# Fitting a nanobody to the helices and loops of a DUF433 protein

This site on a DUF433 domain-containing protein poses a mixed chemical problem. Its helices and loops present nonpolar side chains alongside charged residues and exposed backbone. Covering nonpolar surface is generally favorable, but any polar group buried along with it gives up its hydrogen bonds to water.

Target sequence: MLNLERITFDRQIMAGQACIRGMRIPVSLVVNLVANGKPIEEILEEYPDLEAEDIRQSLLYAAWLTQDKIYSIKTA

Starting nanobody: QVQLVESGGGVVQPGRSLRLSCAASGFTHLVLRIGWYRQAPGKQRELVASINVFLGSINYADSVKGRFTISRDNSKNTMYLQMNSLKPEDTAVYYCATLTIDLDTLRIYDHWGQGTQVTVSS

Computed backbone of the complex, before any changes:
């Protein structure tokens, strides 16, 4: 089972949206920044409370919800 | 390796339609975004339309809203751009592109097709 301890759900925080470590930083914000091509280093500078593992787990969570598990199809 | 192959370009009169296709293969990293970009002579490459794979959101350039529709085939690995009401200003080389990330290193990779020419002339 994938360990996503950094992804939190609290009704008092952004109406229960998936957020990062109980902060008011939703997973959707991180996923959108990465999907628009912002370098991870820049994201971490702009959001100093975030860590690289927060970004990794946010992407794993998004992938789990929408398409495939973390083990993406690999070509031989 | 990732391969993106565009097709469907051509020469058409203003007001006509074209449908571009992009066949994709070879992905080994997590796909973040898929999209179409274009570059007219002497201009910088610009976004035409993109899909955020996880959020499902679609972004269009203002110049194509209401005329172009991005989509993908559920049978997989093909993305489309339906281009209606074409104008001379739409003349450009159109590129299929994807953005991927290696979850182990968090490194982001751009992948581009070879491009397909669209010419709209009277």
């Amino acid at each position: 089972m994938l360990n996503l301890e950094r992804i939190t759900f609290d009704r008092q925080i952004m109406a229960g949206q998936a957020c990062i470590r109980g902060m008011r930083i939703p997973v959707s914000l991180v996923v959108n920044l990465v999907a628009n091509g912002k370098p991870i280093e820049e994201i971490l500078e702009e959001y100093p409370d975030l860590e690289a593992e927060d970004i990794r787990q946010s992407l794993l969570y998004a992938a789990w919800l929408t398409q495939d598990k973390i083990y993406s199809i690999k070509t031989a | 390796q990732v391969q993106l192959v565009e097709s469907g370009g051509g020469v058409v009169q203003p007001g006509r339609s074209l449908r571009l296709s992009c066949a994709a293969s070879g992905f080994t990293h997590l796909v973040l975004r898929i999209g179409w970009y274009r570059q007219a002579p002497g201009k910088q490459r610009e976004l035409v339309a993109s899909i955020n794979v996880f959020l499902g959101s679609i972004n269009y350039a203002d110049s194509v809203k209401g005329r172009f529709t991005i989509s993908r085939d559920n049978s997989k690995n093909t993305m489309y751009l339906q281009m209606n009401s074409l104008k001379p200003e739409d003349t450009a080389v159109y590129y299929c592109a994807t953005l991927t990330i290696d979850l182990d290193t968090l490194r982001i990779y751009d992948h581009w097709g070879q491009g397909t020419q669209v010419t709209v002339s009277s």

Residues are numbered sequentially along each chain, not by an antibody scheme. Every structure and every effect on binding described here is computed, not measured.

At the start, the binder's CDR1 loop lies against target V34, A35 and N36, and CDR2 meets target V31, N32, A62 and A63. CDR3 reaches from target G37 and I40 to the helix carrying target A52, R56, L59 and L60. Each trial makes substitutions in the parent, meaning the best binder so far, and is compared with it. Substitutions carry forward only if the variant ranks higher.

## The CDR loops against the target's helices

Trial 1 is G26T+T28W+R33T, in CDR1. Binder G26 and T28 graze target T75, while binder R33 hydrogen-bonds to the backbone of target A35 and N36 and rests against the latter. Predicted binding is weaker, and the variant cannot be placed reliably on the target. Threonine may be too short to replace the arginine's bonds, but the three effects cannot be separated.

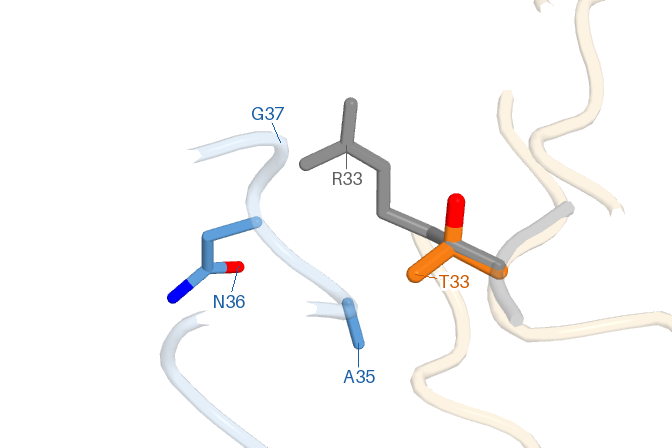
R33T is laid onto the parent's pose near target A35, N36 and G37, with the old side chain gray, the new one orange and target residues blue. Throughout, dashed lines are the polar contacts of just the one model drawn; only those that persist from model to model count as bonds in the text.

Trial 2, L106F, changes a CDR3 leucine that nestles against target I40, A52 and R56. The variant ranks lower. Its pose is uncertain, but a rigid ring plausibly fits this space between helices less well than leucine does.

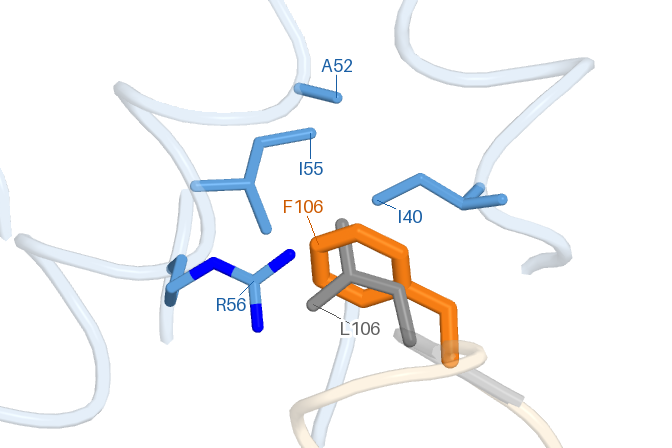
L106F is shown with target I40, A52, I55 and R56.

Trial 3 makes D104W in CDR3, where the aspartate only brushes target R56. The ranking is about the same. The tryptophan forms a backbone hydrogen bond with target R56, and binder F54 gains contact with target T66. A backbone bond needs no particular side chain, so the large ring may add little.

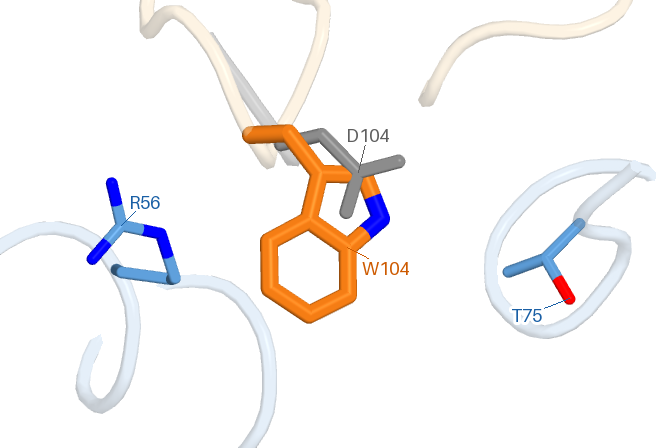
D104W appears beside target R56 and T75.

Trial 4 combines N52R+L103V+L106V. Binder N52, in CDR2, hydrogen-bonds to target N32. Binder L103 has a backbone hydrogen bond to target R56 and covers target L59 and L60, while binder L106 meets target I40, A52 and R56. Predicted binding weakens, and no dependable pose emerges. The shorter valines may leave gaps, or arginine may crowd the asparagine's site.

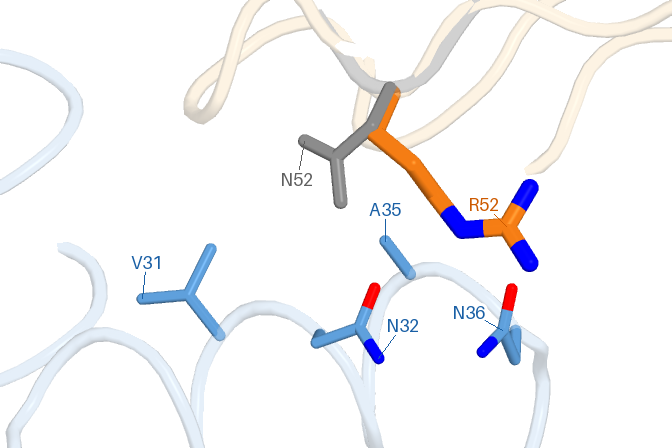
N52R is overlaid on the parent's pose near target V31, N32, A35 and N36.

Trial 5, L32F, replaces the CDR1 leucine lying on target V34 and A35. It ranks lower, with no trustworthy placement. Both side chains are nonpolar, so size or shape is the likely difficulty.

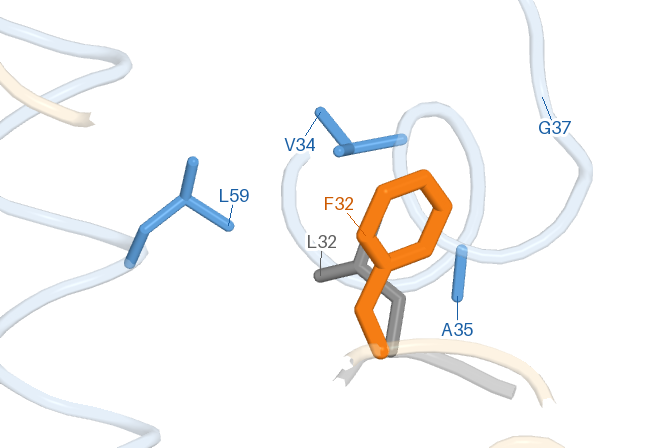
L32F is shown with target V34, A35, G37 and L59.

## CDR3 and the surface around target I40 and L59

Trial 6 puts L106Q at the leucine touching target I40, A52 and R56. Predicted binding is weaker, and the binding geometry is unresolved. A polar amide is probably costly to bury against this largely nonpolar patch.

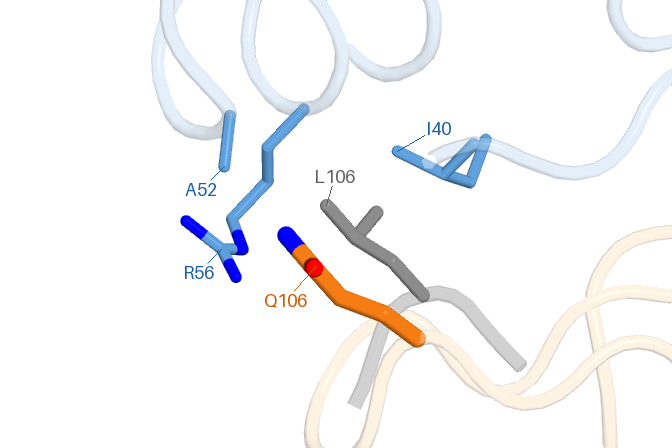
L106Q is laid onto the parent's pose beside target I40, A52 and R56.

Trial 7 tries L106W at the same leucine, with the same neighbors. This variant ranks lower and has no reliable pose. With two aromatics and an amide all behind leucine, the site appears to select for both moderate size and nonpolar character.

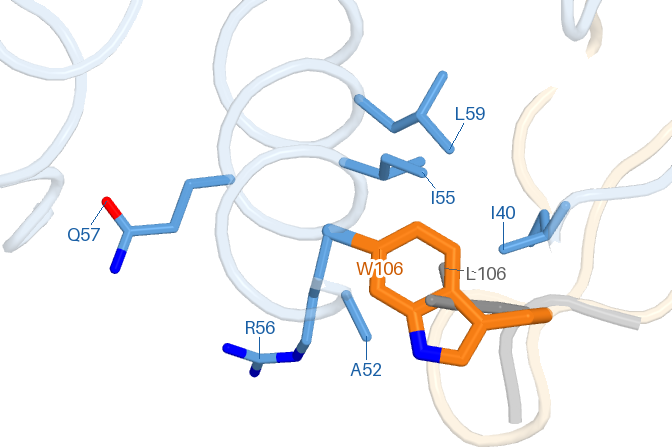
L106W appears among target I40, A52, I55, R56, Q57 and L59.

Trial 8, I108Y, changes a CDR3 isoleucine that rests on target G37. Predicted binding is stronger, and the variant becomes the parent. The tyrosine hydrogen-bonds to the backbone of target V34 and K38 and lies against target V34, G37, K38 and I40. It probably suits this junction of helix and loop because its ring covers nonpolar surface while its hydroxyl satisfies exposed backbone.

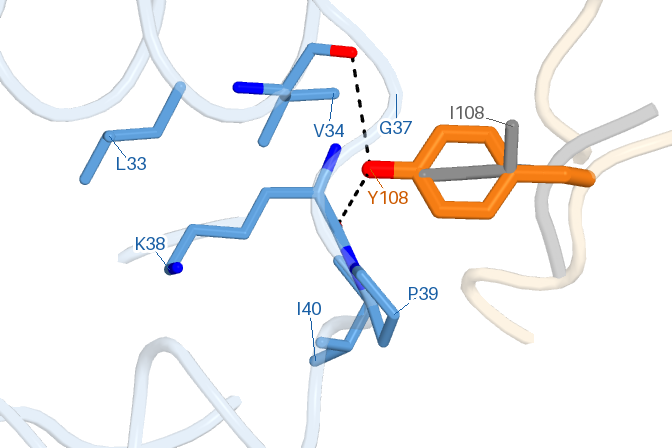
I108Y is shown with target L33, V34, G37, K38, P39 and I40.

Trial 9 makes L103F, at the leucine that covers target L59 and L60 and has a backbone bond to target R56. It ranks below the parent. Phenylalanine keeps those interactions and also reaches target Y71, so the contacts do not explain the decline.

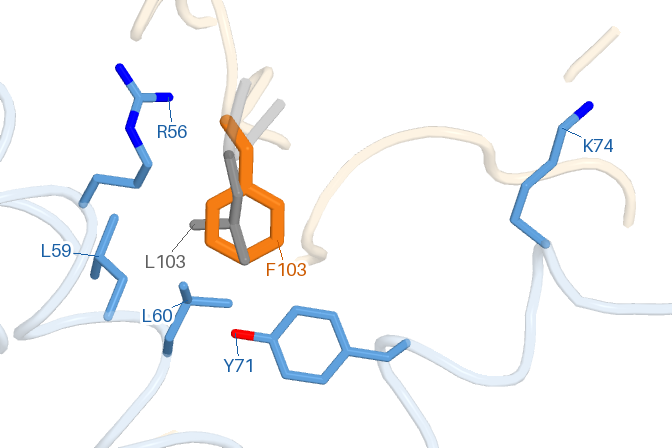
L103F appears with target R56, L59, L60, Y71 and K74.

## CDR1, CDR2 and the flanks of CDR3

Trial 10 is I34V+F54L+L99R. Binder I34 grazes target Y71, binder F54 in CDR2 sits on target V31, A62 and A63, and binder L99 now only skims target G37. The variant ranks higher, and all three substitutions pass into the new parent.

Binder L54 keeps the phenylalanine's partners, binder V34 makes no lasting contact, and binder R99 still skims target G37. Elsewhere, binder R33 gains a hydrogen bond to target N36 and binder L55 reaches target V31, while binder F27 and V31 lose target Y71. Leucine may fit the small aliphatic residues under position 54 better, though this trial alone cannot assign credit.

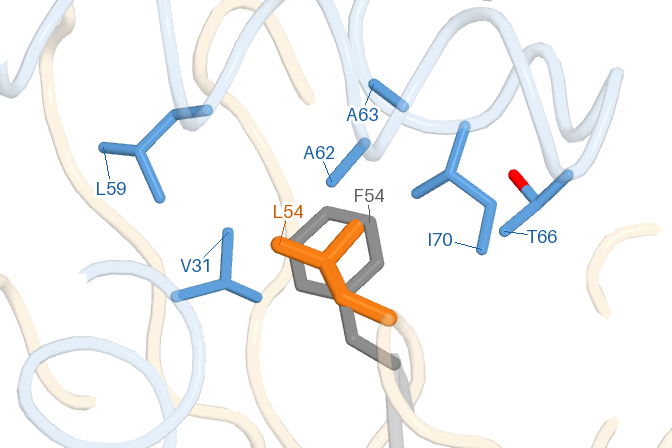
F54L is shown with target V31, L59, A62, A63, T66 and I70.

Trial 11 combines G26R+F27D+I101T. Binder G26 has no stable contact, binder F27 brushes target I73, and binder I101 leans on target L59. Predicted binding is far weaker, and no convincing pose remains. A polar threonine against leucine could be responsible, as could the new charges in CDR1.

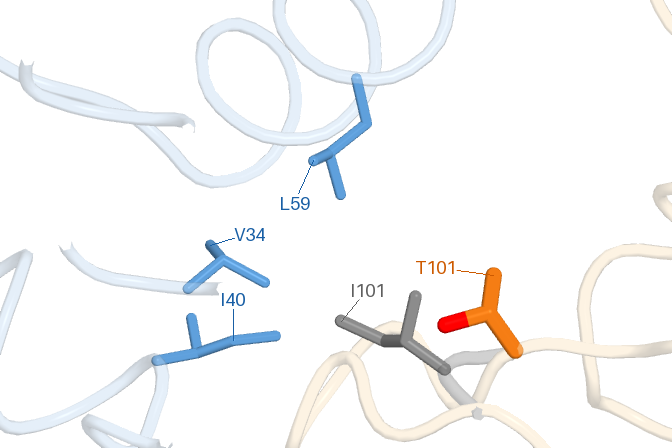
I101T appears beside target V34, I40 and L59.

Trial 12 is H29W+L54M+Y108S. Binder H29 has no consistent partner, binder L54 covers target V31, A62 and A63, and binder Y108 bonds to the backbone of target V34 and K38 while covering the nearby surface. The variant ranks far lower.

Serine loses the tyrosine's contacts, methionine keeps the leucine's, and tryptophan just reaches target Y71 and S72. The binder shifts, so that its N52, L55 and L106 gain contacts with target N32, S28 and R56, respectively. Binder R33 loses its bond to target A35, and binder L106 leaves target I55. Removing the tyrosine is the likeliest cause, although it is not isolated here.

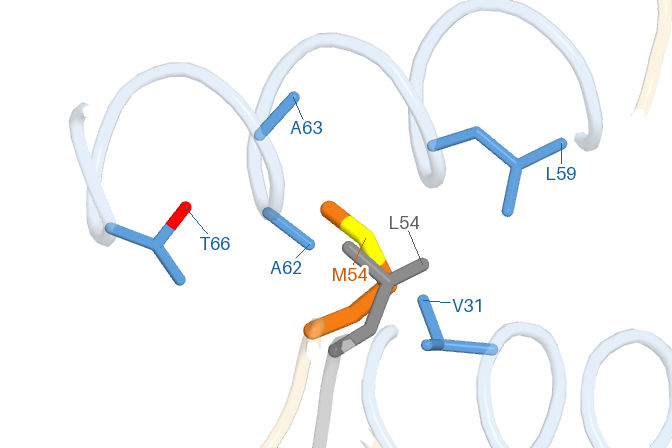
L54M is shown with target V31, L59, A62, A63 and T66.

## Target R56, the G37 loop and the interface rim

Trial 13, D104E, lengthens an aspartate that in this parent has a backbone hydrogen bond to target R56. Predicted binding is essentially unchanged. Glutamate only brushes the arginine, which again suggests that little depends on this side chain.

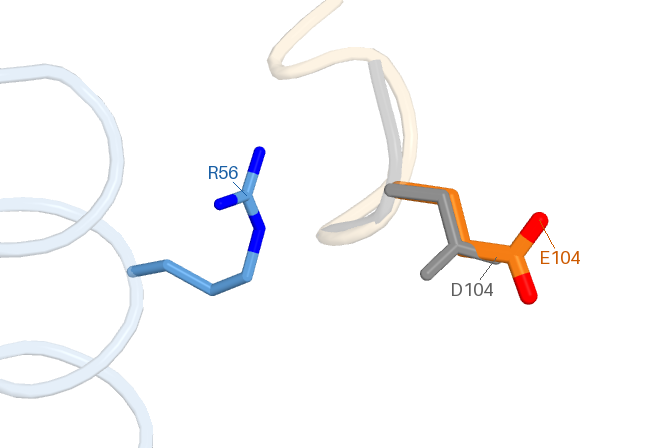
D104E appears next to target R56.

Trial 14 makes Y108R, at the tyrosine that bonds to the target backbone and covers target V34, G37, K38 and I40. It ranks far lower and cannot be placed with confidence. Arginine can donate hydrogen bonds, but its flexible, charged side chain probably cannot reproduce the fit of the ring and hydroxyl.

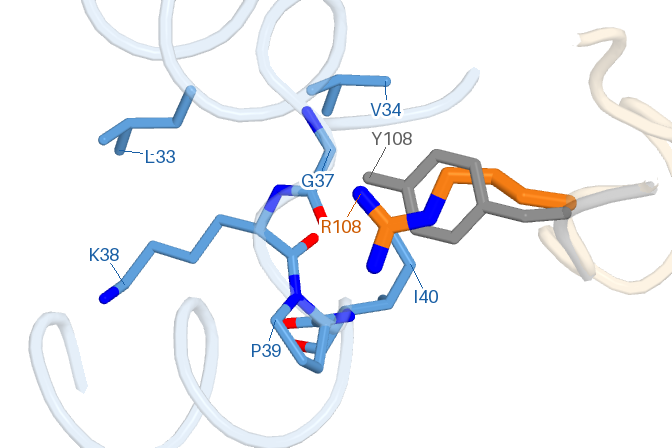
Y108R is overlaid on the parent's pose near target V34, G37, K38 and I40.

Trial 15, V34I, restores the starting residue at a binder position with no lasting target contact. The ranking hardly moves, so valine stays. Isoleucine makes no steady contact either, suggesting that I34V contributes little in trial 10.

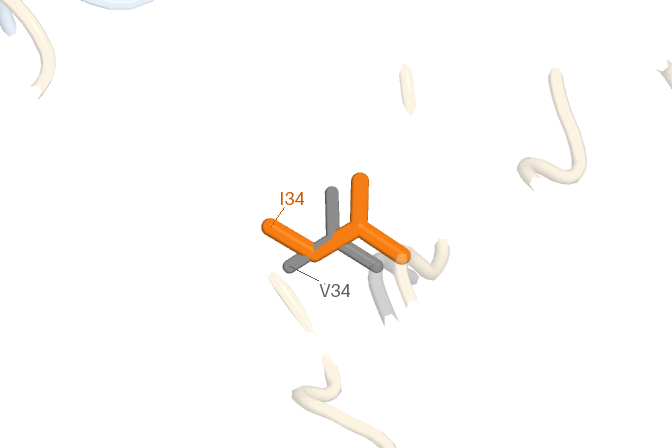
Binder V34I is shown with no target residue close enough to draw.

Trial 16 combines F27L+L103Q+D104W. Binder F27 grazes target I73, binder L103 covers target L59 and L60, and binder L103 and D104 both have backbone bonds to target R56. Predicted binding is much weaker, with no settled pose. Because D104W alone is neutral in an earlier parent, suspicion falls on placing glutamine against the target's leucines, though F27L may contribute.

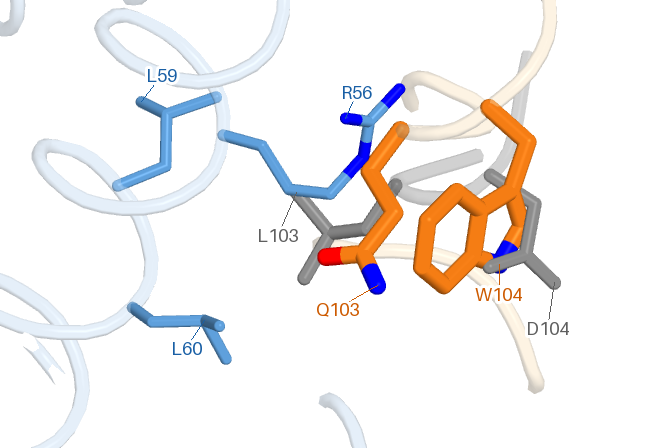
L103Q+D104W is laid onto the parent's pose beside target R56, L59 and L60.

Trial 17 puts Y108L at the tyrosine spanning target V34, G37, K38 and I40. The variant ranks far lower, and its placement is uncertain. Leucine is shorter and lacks a hydroxyl, so nonpolar character alone appears insufficient here.

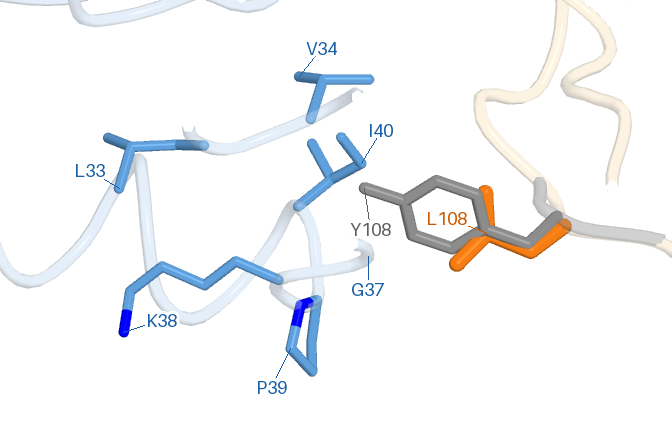
Y108L is overlaid on the parent's pose near target V34, G37, K38 and I40.

Trial 18, R99L, restores the starting leucine where arginine skims target G37. Predicted binding is stronger, and the substitution is kept. Leucine lightly touches target V34, A35, N36 and G37, while binder R33 loses its hydrogen bond to target N36. These light contacts explain little, but an uncharged side chain may be easier to accommodate here. Together with trial 15, this points indirectly to F54L as the useful part of trial 10.

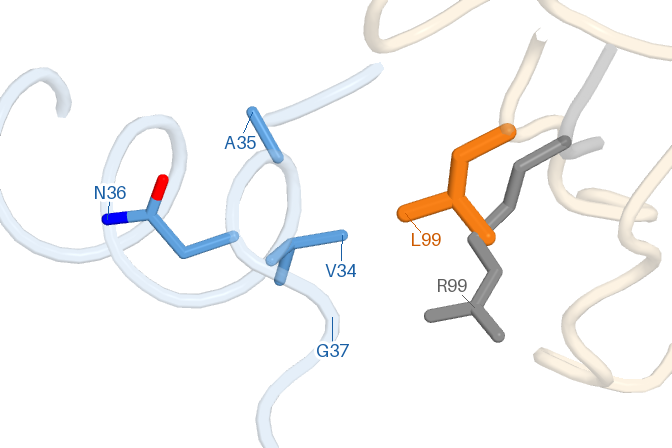
R99L is shown with target V34, A35, N36 and G37.

## The whole interface

The best design is the variant from trial 18. It differs from the start by I34V+F54L+I108Y, ranks far higher and has a confidently predicted interface.

Final sequence: QVQLVESGGGVVQPGRSLRLSCAASGFTHLVLRVGWYRQAPGKQRELVASINVLLGSINYADSVKGRFTISRDNSKNTMYLQMNSLKPEDTAVYYCATLTIDLDTLRYYDHWGQGTQVTVSS

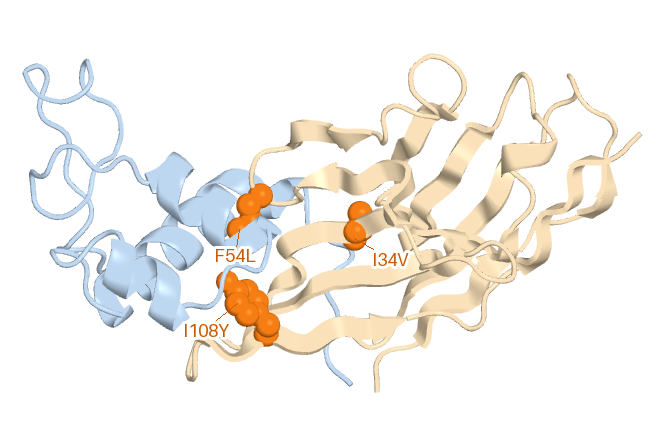
The final complex is shown with the target pale blue, the binder pale orange and the side chains that differ from the start as orange spheres.

The predictions favor a largely aliphatic binding surface supported by hydrogen bonds involving backbone. At binder position 108 they favor tyrosine, which both covers the surface around target G37 and bonds to its backbone. Isoleucine, leucine and arginine all rank lower there.

Leucine is favored at binder position 32 against target V34 and A35, at 103 against target L59 and L60, and at 106 against target I40, A52, I55 and R56. It is also preferred to arginine at binder 99, and probably to phenylalanine at binder 54. Binder L30, L55 and I101 complete the nonpolar surface, though none is tested alone, while binder positions 34 and 104 tolerate the alternatives tried.

The predictions argue against aromatic replacements at binder 32, 103 and 106, and against glutamine at 106. Less certainly, since the evidence comes from combined substitutions, they also disfavor polar side chains at binder 101 and 103.